Researcher: The target is an integrase from Pseudomonadota, possibly just one domain of it: MIDADEMVALIESCRREMQAMLPADEFASLSSKTRQDYRQLGRTLLQRARYAEGGVAEVMTATQRPTTFYKRVAALRYCLYADLVGQLKSLRSALSARPMDRLQVMAIQAQLQQQRAFLREFDIARQSGPTDERRKRASKRQALRGLPGDWREQLYQRAAKGKYADAILVAALTGCRPEELRQGVHIRRVNNPRSGMGEIRFEIDGAKVKAHQGQPHRLIAYGAHDPHPLLEALRIRLAGRRELLVCIDSPVNFTVEARRLAHSLWPKHKHAITAYCLRHQWAADLKRHAAADSVSQGLGHASAKTRRHYGQANQASSRHALQPIAIEAERPVKPTTAKGPRHRAASSTEYTP

The starting design is an 83-residue minibinder: RRRRRRRRRRLRRLLRRAKKLAREAQRNGVPEEVIDLIFQTIFQILDRLFDDDDDDGGFYSDSDRALESFLRRIYRNYIKRRR

Co-folded model of the target and the binder:
């Protein structure tokens, strides 16, 4: 028995992923040589991913070179796109048969579900970037240069009637990663029993957590009546609610939409403004007035060293800076080891007498 | 454009009605060949929603209306009258 809602949902998801991965005009514009190169590389990577313990993420991210990483992304995207095209054509044929080939329709639906598992792994790995994420994050810090001080307010205002309005608002107010939004960010109005004052609290489950790295859970709170325009917007969105769950189903689509909105606002800005720019600005705001460990905790870091890769204090939006009143995290922050002028250990020398 | 957005909205509404019709047809024991035609129509609506080529200038075309008329006839003949 074919379920119409399931079939439609599956086809809609596949079509959206195709549009997000490689728009039809870009697909048609690739040279024969490029298509052949991507096909060969992408098939090799998919085959290796079947046997790799870390799956698609392992084969994509096992490089320190950004150009190699982005070539792997392009090749995998091409092959995954081509597979979806072929599968949808097969589905059309099965649906057009007279009588309809119901067994084949069900088989293709199962194949499409399996393909979506690869798409999810691909999306997660693509968002993590190459192994050396330090250069990628530095580029995003540079992207803030030249934006107006209220750029986040303007971005939210442009997004306010769109699918990702809540997500942009939460990302701006917490600096969370897009994957943390996919996992869901809980917003609660509470009264602090110690102070008796109202708060708006954001609860975030960490996205890049390992046994000894990252924060599994963190909380960021603002005063309930903080006059910042983004918090005014949040209060309006909450209306009479005491809680709200903000969740997205595609970090890729969220990032693409944020970039599209920013481009419409600032078409001549030198750098692409992405969802991670919200995180860099949030970190910059906090570095101006928060304790160093609080910044690390708010970014979801278990090490003080990692916060240096995000936003500089001189990039804080002076009149538009966000000022959380509380930041709490599950794990203690490991201190930075150096205290004074740097010293270098003497070069080890092999001595052969 | 505004025409493409208006056409897309109409196709989305038609898709919702087509899904509901498929569920009702399955529940009401409608012949399988009719249910097959409903699924074929659903796929045609989805193709049009995701097709960026605008052969009809963005208008809700006569072929779009034919899909709508077909679904309305199915509802009238197999759901409204016979259960």
């Amino acid at each position: 028995m074919i379920d119409a809602d399931e079939m439609v949902a599956l086809i809609e998801s596949c079509r959206r992923e195709m549009q997000a991965m490689l728009p039809a005009d870009e697909f048609a514009s690739l040279s024969s040589k490029t298509r052949q190169d991507y096909r060969q590389l992408g098939r090799t990577l998919l085959q290796r991913a079947r046997y790799a313990e870390g799956g698609v993420a392992e084969v994509m991210t096992a490089t320190q070179r950004p150009t190699t990483f982005y070539k792997r992304v392009a090749a995998l995207r091409y092959c995954l796109y081509a597979d979806l095209v072929g599968q949808l054509k097969s589905l059309r044929s099965a649906l057009s048969a007279r009588p309809m080939d119901r067994l084949q329709v069900m088989a293709i639906q199962a194949q499409l579900q399996q393909q979506r598992a690869f798409l999810r792994e691909f999306d997660i790995a693509r968002q993590s970037g190459p192994t050396d994420e330090r250069r990628k994050r530095a580029s995003k810090r540079q992207a803030l240069r030249g934006l107006p001080g209220d750029w986040r307010e303007q971005l939210y205002q442009r997004a306010a009637k769109g699918k990702y309005a809540d997500a942009i608002l939460v990302a701006a107010l917490t600096g969370c990663r897009p994957e943390e939004l996919r996992q869901g960010v809980h917003i609660r109005r509470v009264n602090n029993p110690r102070s008796g004052m109202g708060e708006i609290r954001f609860e975030i489950d960490g996205a890049k957590v390992k046994a000894h790295q990252g924060q599994p859970h963190r909380l960021i709170a603002y005063g309930a009546h903080d006059p910042h325009p983004l918090l005014e917007a949040l209060r309006i969105r909450l209306a009479g609610r005491r809680e709200l769950l903000v969740c997205i189903d595609s970090p890729v689509n969220f990032t693409v939409e944020a970039r599209r909105l920013a481009h419409s606002l600032w078409p001549k800005h030198k750098h692409a403004i992405t969802a991670y720019c919200l995180r860099h600005q949030w970190a910059a705001d906090l570095k101006r007035h928060a304790a160093a460990d609080s910044v690390s905790q708010g970014l979801g870091h278990a090490s003080a060293k990692t916060r240096r890769h995000y936003g500089q204090a001189n990039q804080a939006s002076s009149r538009h800076a966000l000022q959380p009143i509380a930041i709490e995290a599950e794990r203690p922050v490991k201190p930075t080891t150096a205290k004074g002028p740097r010293h270098r250990a003497a070069s080890s020398t092999e001595y052969t007498p | 454009r505004r025409r493409r957005r208006r056409r897309r909205r109409r196709l989305r509404r038609l898709l919702r009605r087509a899904k509901k019709l498929a569920r009702e047809a399955q529940r009401n024991g409608v012949p399988e060949e009719v249910i097959d035609l409903i699924f074929q129509t659903i796929f045609q609506i989805l193709d049009r929603l995701f097709d960026d080529d605008d052969d009809d200038g963005g208008f809700y075309s006569d072929s779009d209306r034919a899909l709508e008329s077909f679904l309305r006839r199915i509802y009238r003949n197999y759901i409204k009258r016979r259960r």

Where do they meet?

Modeller: Two binder helices lie against a mostly helical site. The target offers nonpolar Ile2, Ala4, Met7, Val8, Ile11, Leu91 and Leu95, along with acidic Asp5 and Glu12 and basic Arg15, Arg92 and Arg102. Every structure and outcome here is computed, with nothing measured in a lab.

Researcher: What happens with binder Leu15 to Val, Lys19 to Asn and Ile42 to Tyr?

Modeller: On the first helix, Leu15 and Lys19 rest against target Val8, and Lys19 forms a salt bridge with target Asp5. Ile42, on the second, grazes target Ala4, Met7 and Val8. This variant is predicted to diminish binding sharply. No reliable pose emerges, so lost charge pairing and crowding by tyrosine are only possibilities.

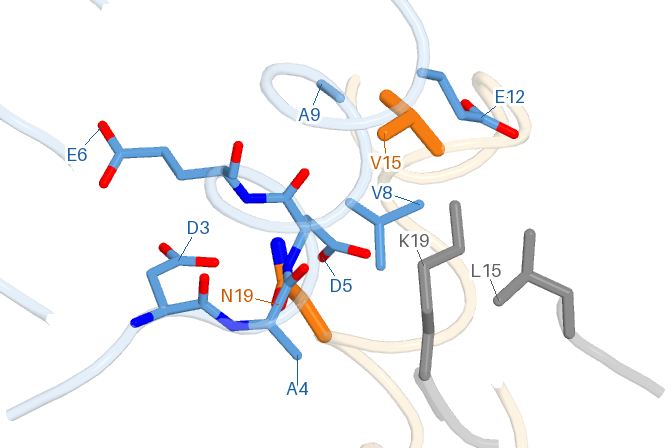
Binder Lys19 to Asn and Leu15 to Val are overlaid on the earlier pose near target Asp5 and Val8, with old side chains gray, new ones orange and target residues blue. Dashes in these pictures mark polar contacts in a single prediction; the text counts only contacts that most of the models share.

Researcher: What about binder Leu37 to Gln, Phe39 to Lys and Gln40 to Met?

Modeller: All sit on the second helix. Leu37 brushes target Arg98, Phe39 nestles against target Ile2, Ala4 and Met7, and Gln40 touches target Leu95 and hydrogen-bonds to its backbone. Predicted binding is greatly diminished, so the start remains the running best. The variant cannot be placed with confidence. Putting a charge on a nonpolar patch plausibly hurts, though that substitution is not isolated.

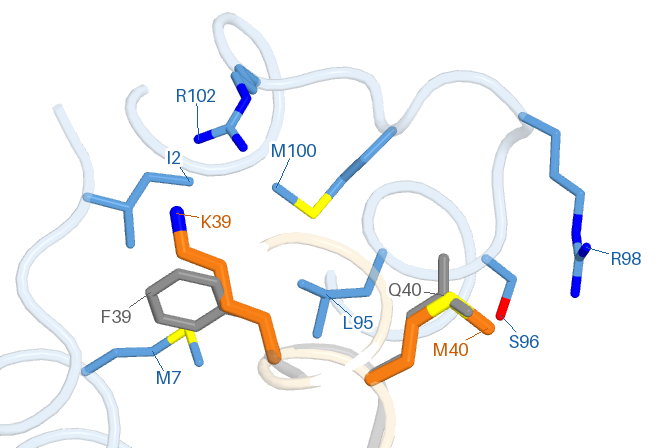
Binder Gln40 to Met and Phe39 to Lys are overlaid on the earlier pose near target Ile2, Met7 and Leu95.

Researcher: And binder Asp47 to Glu?

Modeller: Asp47, on the second helix, forms salt bridges with target Arg15 and Arg92. The substitution is predicted to boost binding and enters the running best. Glu47 gives up target Arg15 but both pairs with and lies against target Arg92, while binder Arg12 loses its bridge to target Glu12 and its closeness to the like-charged target Arg16. The extra methylene probably lets the acid fit its arginine partner better.

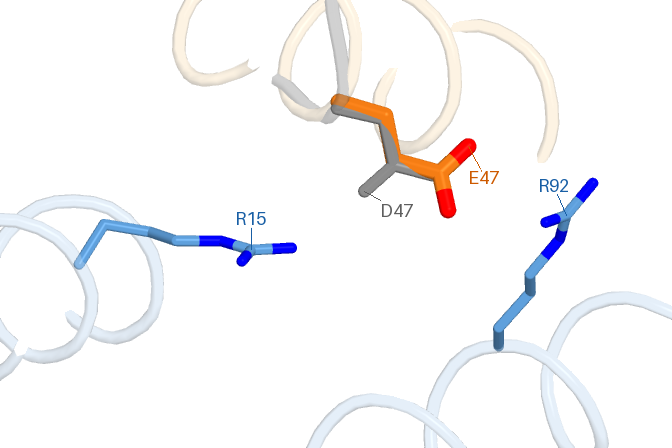
Binder Asp47 to Glu is shown with target Arg15 and Arg92.

Researcher: What does binder Glu47 to Ile do?

Modeller: It replaces the side chain paired with target Arg92, and is predicted to diminish binding greatly, so Glu47 stays. Isoleucine only skims that arginine. Binder Gln40 gains a hydrogen bond to the backbone of target Ala97, and binder Asp36 loses one to that of target Met100. The likely cost is that a branched hydrocarbon cannot complement a positive charge.

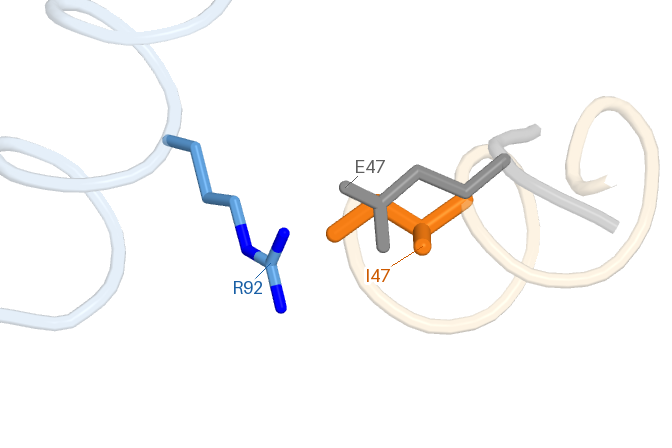
Binder Glu47 to Ile is shown with target Arg92.

Researcher: How does binder Phe50 to Tyr fare?

Modeller: Phe50, on the second helix, lies against target Glu12 and Arg15. A boost in binding is predicted, and Tyr50 joins the running best. The ring keeps that packing and adds a hydrogen bond to target Glu12, suggesting that a hydroxyl suits this charged part of the site.

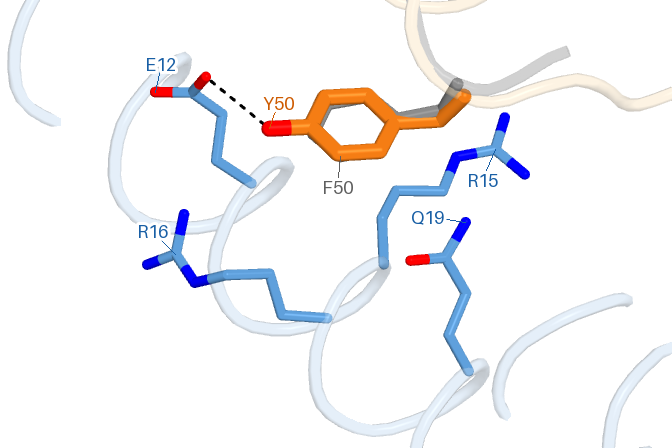
Binder Phe50 to Tyr is shown with target Glu12, Arg15, Arg16 and Gln19.

Researcher: What about binder Leu15 to Phe, Phe39 to Asp and Ile42 to Leu?

Modeller: Leu15 meets target Val8, Phe39 covers target Ile2, Ala4 and Met7, and Ile42 makes only glancing contact nearby. Together the substitutions are predicted to diminish binding severely, and none is kept. There is no trustworthy pose to inspect. A charge again replaces the ring of binder Phe39, a plausible cause, but the other changes may contribute.

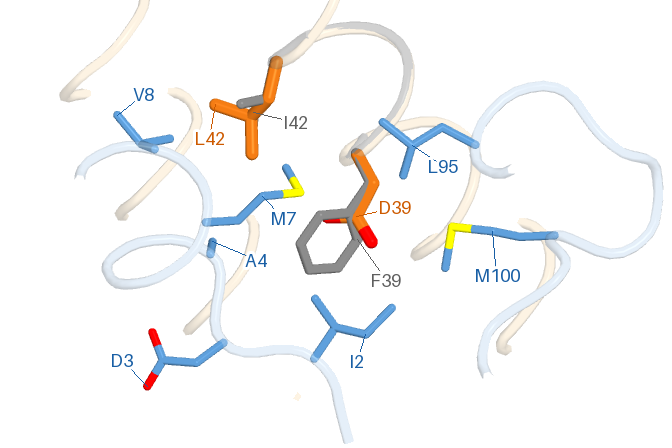
Binder Phe39 to Asp and Ile42 to Leu are overlaid on the earlier pose near target Ile2, Ala4, Met7 and Val8.

Researcher: And binder Leu46 to Phe?

Modeller: Leu46, on the second helix, fits against target Val8, Ile11 and Glu12. Modelled binding is strongly diminished, so leucine stays. Phenylalanine touches the same residues, but binder Tyr50 loses its hydrogen bond and packing with target Glu12. The bulkier ring seems to disturb its neighbour a helical turn away.

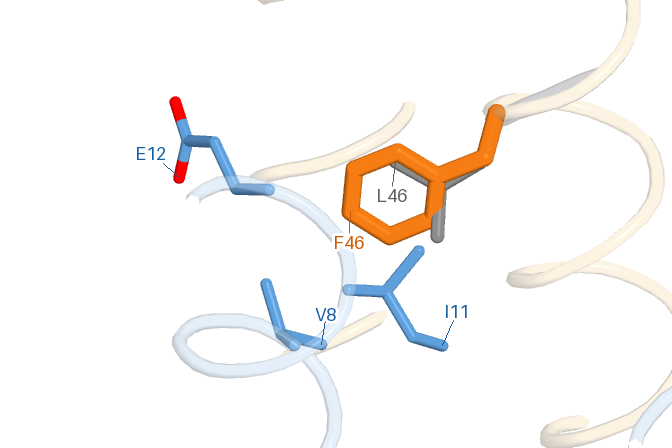
Binder Leu46 to Phe is shown with target Val8, Ile11 and Glu12, the old binder overlaid on the new pose.

Researcher: What comes of binder Leu15 to Glu, Phe43 to Gln and Glu47 to Ile?

Modeller: Leu15 contacts target Val8, and Glu47 pairs with target Arg92. Phe43, on the second helix, sits among target Ile11, Leu91, Arg92 and Leu95. This combination is predicted to diminish binding heavily and is dropped. Its pose is uncertain. It puts polar groups on nonpolar surfaces and includes a substitution already unfavorable alone, so the cost of losing binder Phe43 cannot be separated out.

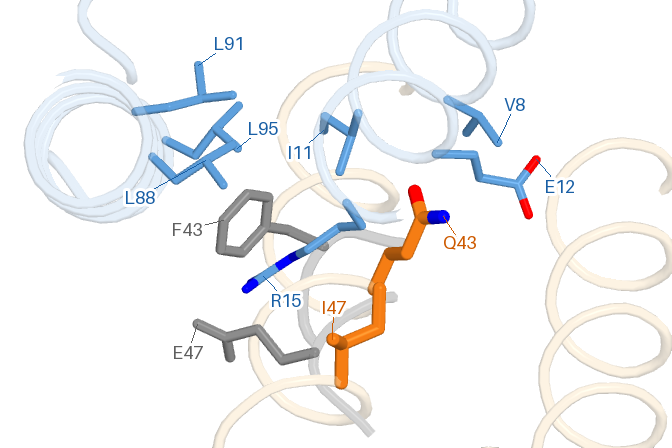
Binder Phe43 to Gln and Glu47 to Ile are overlaid on the earlier pose near target Ile11, Arg15, Leu91 and Leu95.

Researcher: What about binder Arg27 to Glu, Gln40 to Trp and Asp53 to Asn?

Modeller: Arg27, on the first helix, and Asp53, in a loop, have no lasting contact with the target, and Gln40 now only brushes target Leu95 and Ser96. The variant is predicted to boost binding and becomes the running best. Trp40 spreads over target Arg92, Leu95 and Ser96, while binder Glu27 and Asn53 still make no steady contact. Binder Asp36 loses a hydrogen bond to the backbone of target Met100. The broad indole is a plausible source of the gain, but the substitutions are assessed only together.

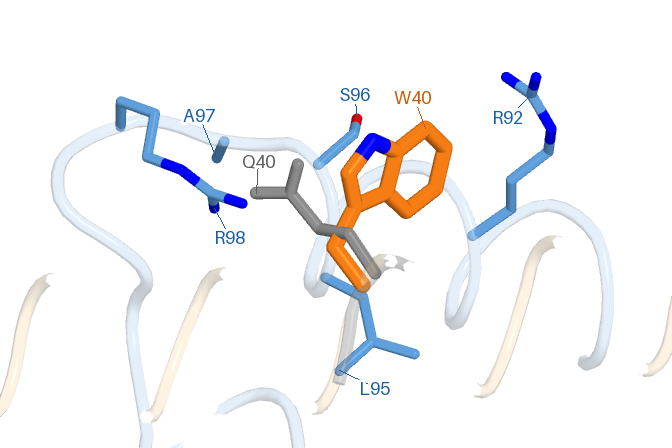
Binder Gln40 to Trp is shown with target Arg92, Leu95 and Ser96.

Researcher: How does binder Arg12 to Trp fare?

Modeller: In the running best, this first-helix arginine again has its salt bridge to target Glu12. The substitution is predicted to diminish binding and is not kept. Tryptophan hardly reaches that glutamate, binder Leu15 leaves target Val8, and binder Lys19 leaves target Asp5. Binder Glu32, Ile42 and Tyr50 gain contacts with target Arg102, Val8 and Arg16 respectively, apparently too little to offset a loosened first helix.

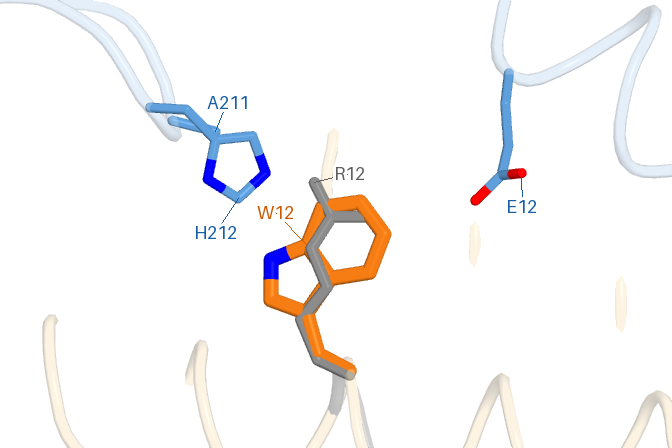
Binder Arg12 to Trp is shown with target Glu12, Ala211 and His212, the old binder overlaid on the new pose.

Researcher: And binder Leu15 to Tyr, Gln26 to Tyr and Glu47 to Asp?

Modeller: Leu15 rests on target Val8, Gln26 on the first helix hydrogen-bonds to the backbone of target Ile2, and Glu47 engages target Arg92. Binding is predicted to be much diminished, leaving the running best unchanged. Without a dependable pose, contacts cannot explain it. The shorter acid undoes an earlier gain, and the tyrosines may be too bulky.

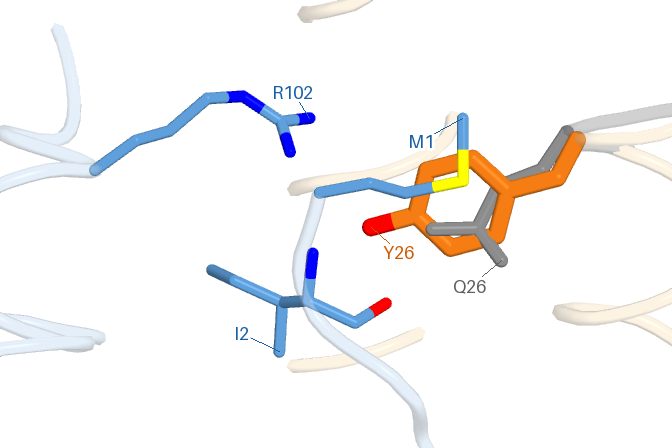
Binder Gln26 to Tyr is overlaid on the earlier pose near target Met1, Ile2 and Arg102.

Researcher: What happens with binder Leu37 to Gln, Phe39 to Val and Glu47 to Tyr?

Modeller: Leu37 grazes target Arg98, Phe39 covers target Ile2, Ala4 and Met7, and Glu47 bridges to target Arg92. These are predicted to diminish binding steeply and are not carried forward. Gln37 still grazes target Arg98, Val39 meets target Met100 instead of the old patch, and Tyr47 touches target Arg92 without a salt bridge. The pose shifts, giving binder Trp40 and Phe43 new contacts while binder Leu15, Lys19 and Gln26 lose some. Both the smaller side chain and the missing charge may matter.

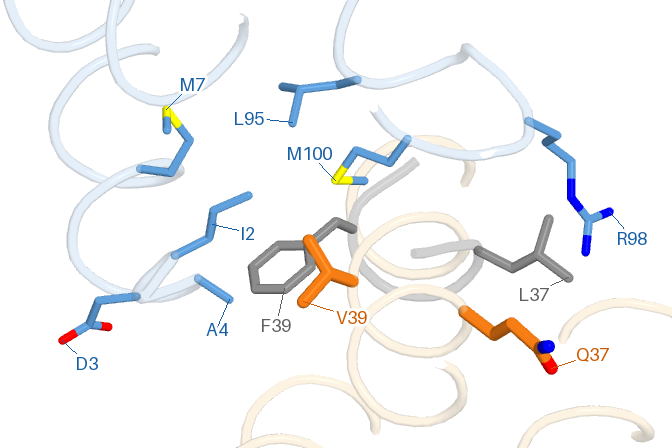
Binder Phe39 to Val and Leu37 to Gln are shown with target Ile2, Ala4, Met7, Arg98 and Met100.

Researcher: What does binder Glu32 to Leu do?

Modeller: Glu32, on the second helix, only skims target Arg102. Predicted binding is essentially unchanged, and the running best keeps glutamate. Leucine skims the same arginine, so this position probably contributes little with either residue.

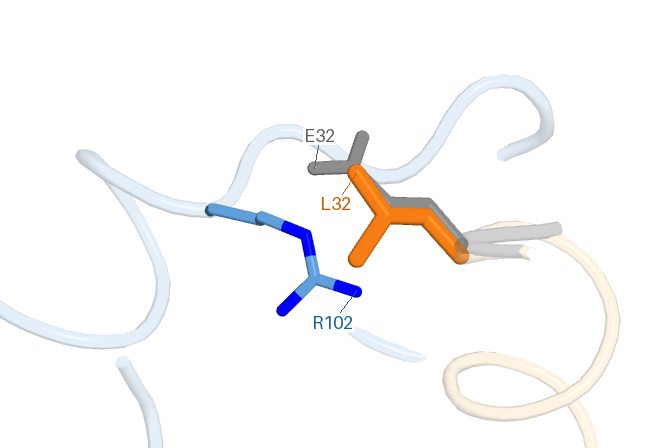
Binder Glu32 to Leu is shown with target Arg102.

Researcher: And binder Ile35 to His?

Modeller: Ile35, on the same helix, also has only faint contact with target Arg102. Histidine is predicted to diminish binding greatly and is not kept. It brushes target Met1, and binder Glu32 gains a salt bridge to target Arg102. However, binder Lys19 and Trp40 lose their packing against target Asp5 and Arg92 respectively, and binder Gln26 loses its hydrogen bond to target Ile2. Isoleucine may help hold the binder's helices in place, since its own target contact does not explain so large an effect.

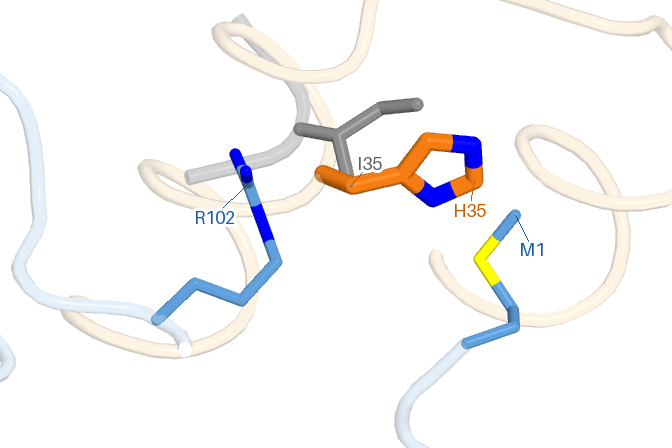
Binder Ile35 to His is shown with target Met1 and Arg102.

Researcher: Which design is best overall?

Modeller: The one carrying binder Asp47 to Glu, Phe50 to Tyr, Arg27 to Glu, Gln40 to Trp and Asp53 to Asn. Together they are predicted to boost binding greatly over the start, with a confidently modelled interface. Its sequence is: RRRRRRRRRRLRRLLRRAKKLAREAQENGVPEEVIDLIFWTIFQILERLYDDNDDDGGFYSDSDRALESFLRRIYRNYIKRRR

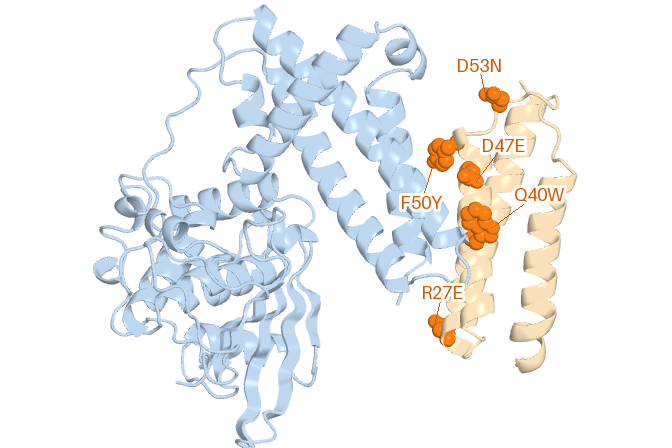
The whole final complex is shown with the target pale blue, the binder pale orange and side chains that differ from the start as orange spheres.

Researcher: What does this target want from a binder?

Modeller: The predictions favor a nonpolar face on the binder's second helix: aromatic Phe39 over target Ile2, Ala4 and Met7, Phe43 and probably Trp40 around target Arg92 and Leu95, and a leucine-sized residue at position 46 against target Val8 and Ile11.

Around that face, they favor polar partners, notably binder Glu47 for target Arg92 and binder Tyr50 for target Glu12. The best design also pairs binder Arg12 with target Glu12, binder Lys19 and Arg23 with target Asp5, binder Asp36 with target Arg102, and binder Asp51 with target Arg15. Binder Leu15 covers target Val8, and binder Gln26 reaches the backbone of target Ile2.

In the binder, the predictions argue against losing the acid at 47, or placing phenylalanine at 46, tryptophan at 12 or histidine at 35. Charged or small residues at 39 and replacements of Leu15 or Phe43 also look unfavorable, though that evidence comes only from combined substitutions.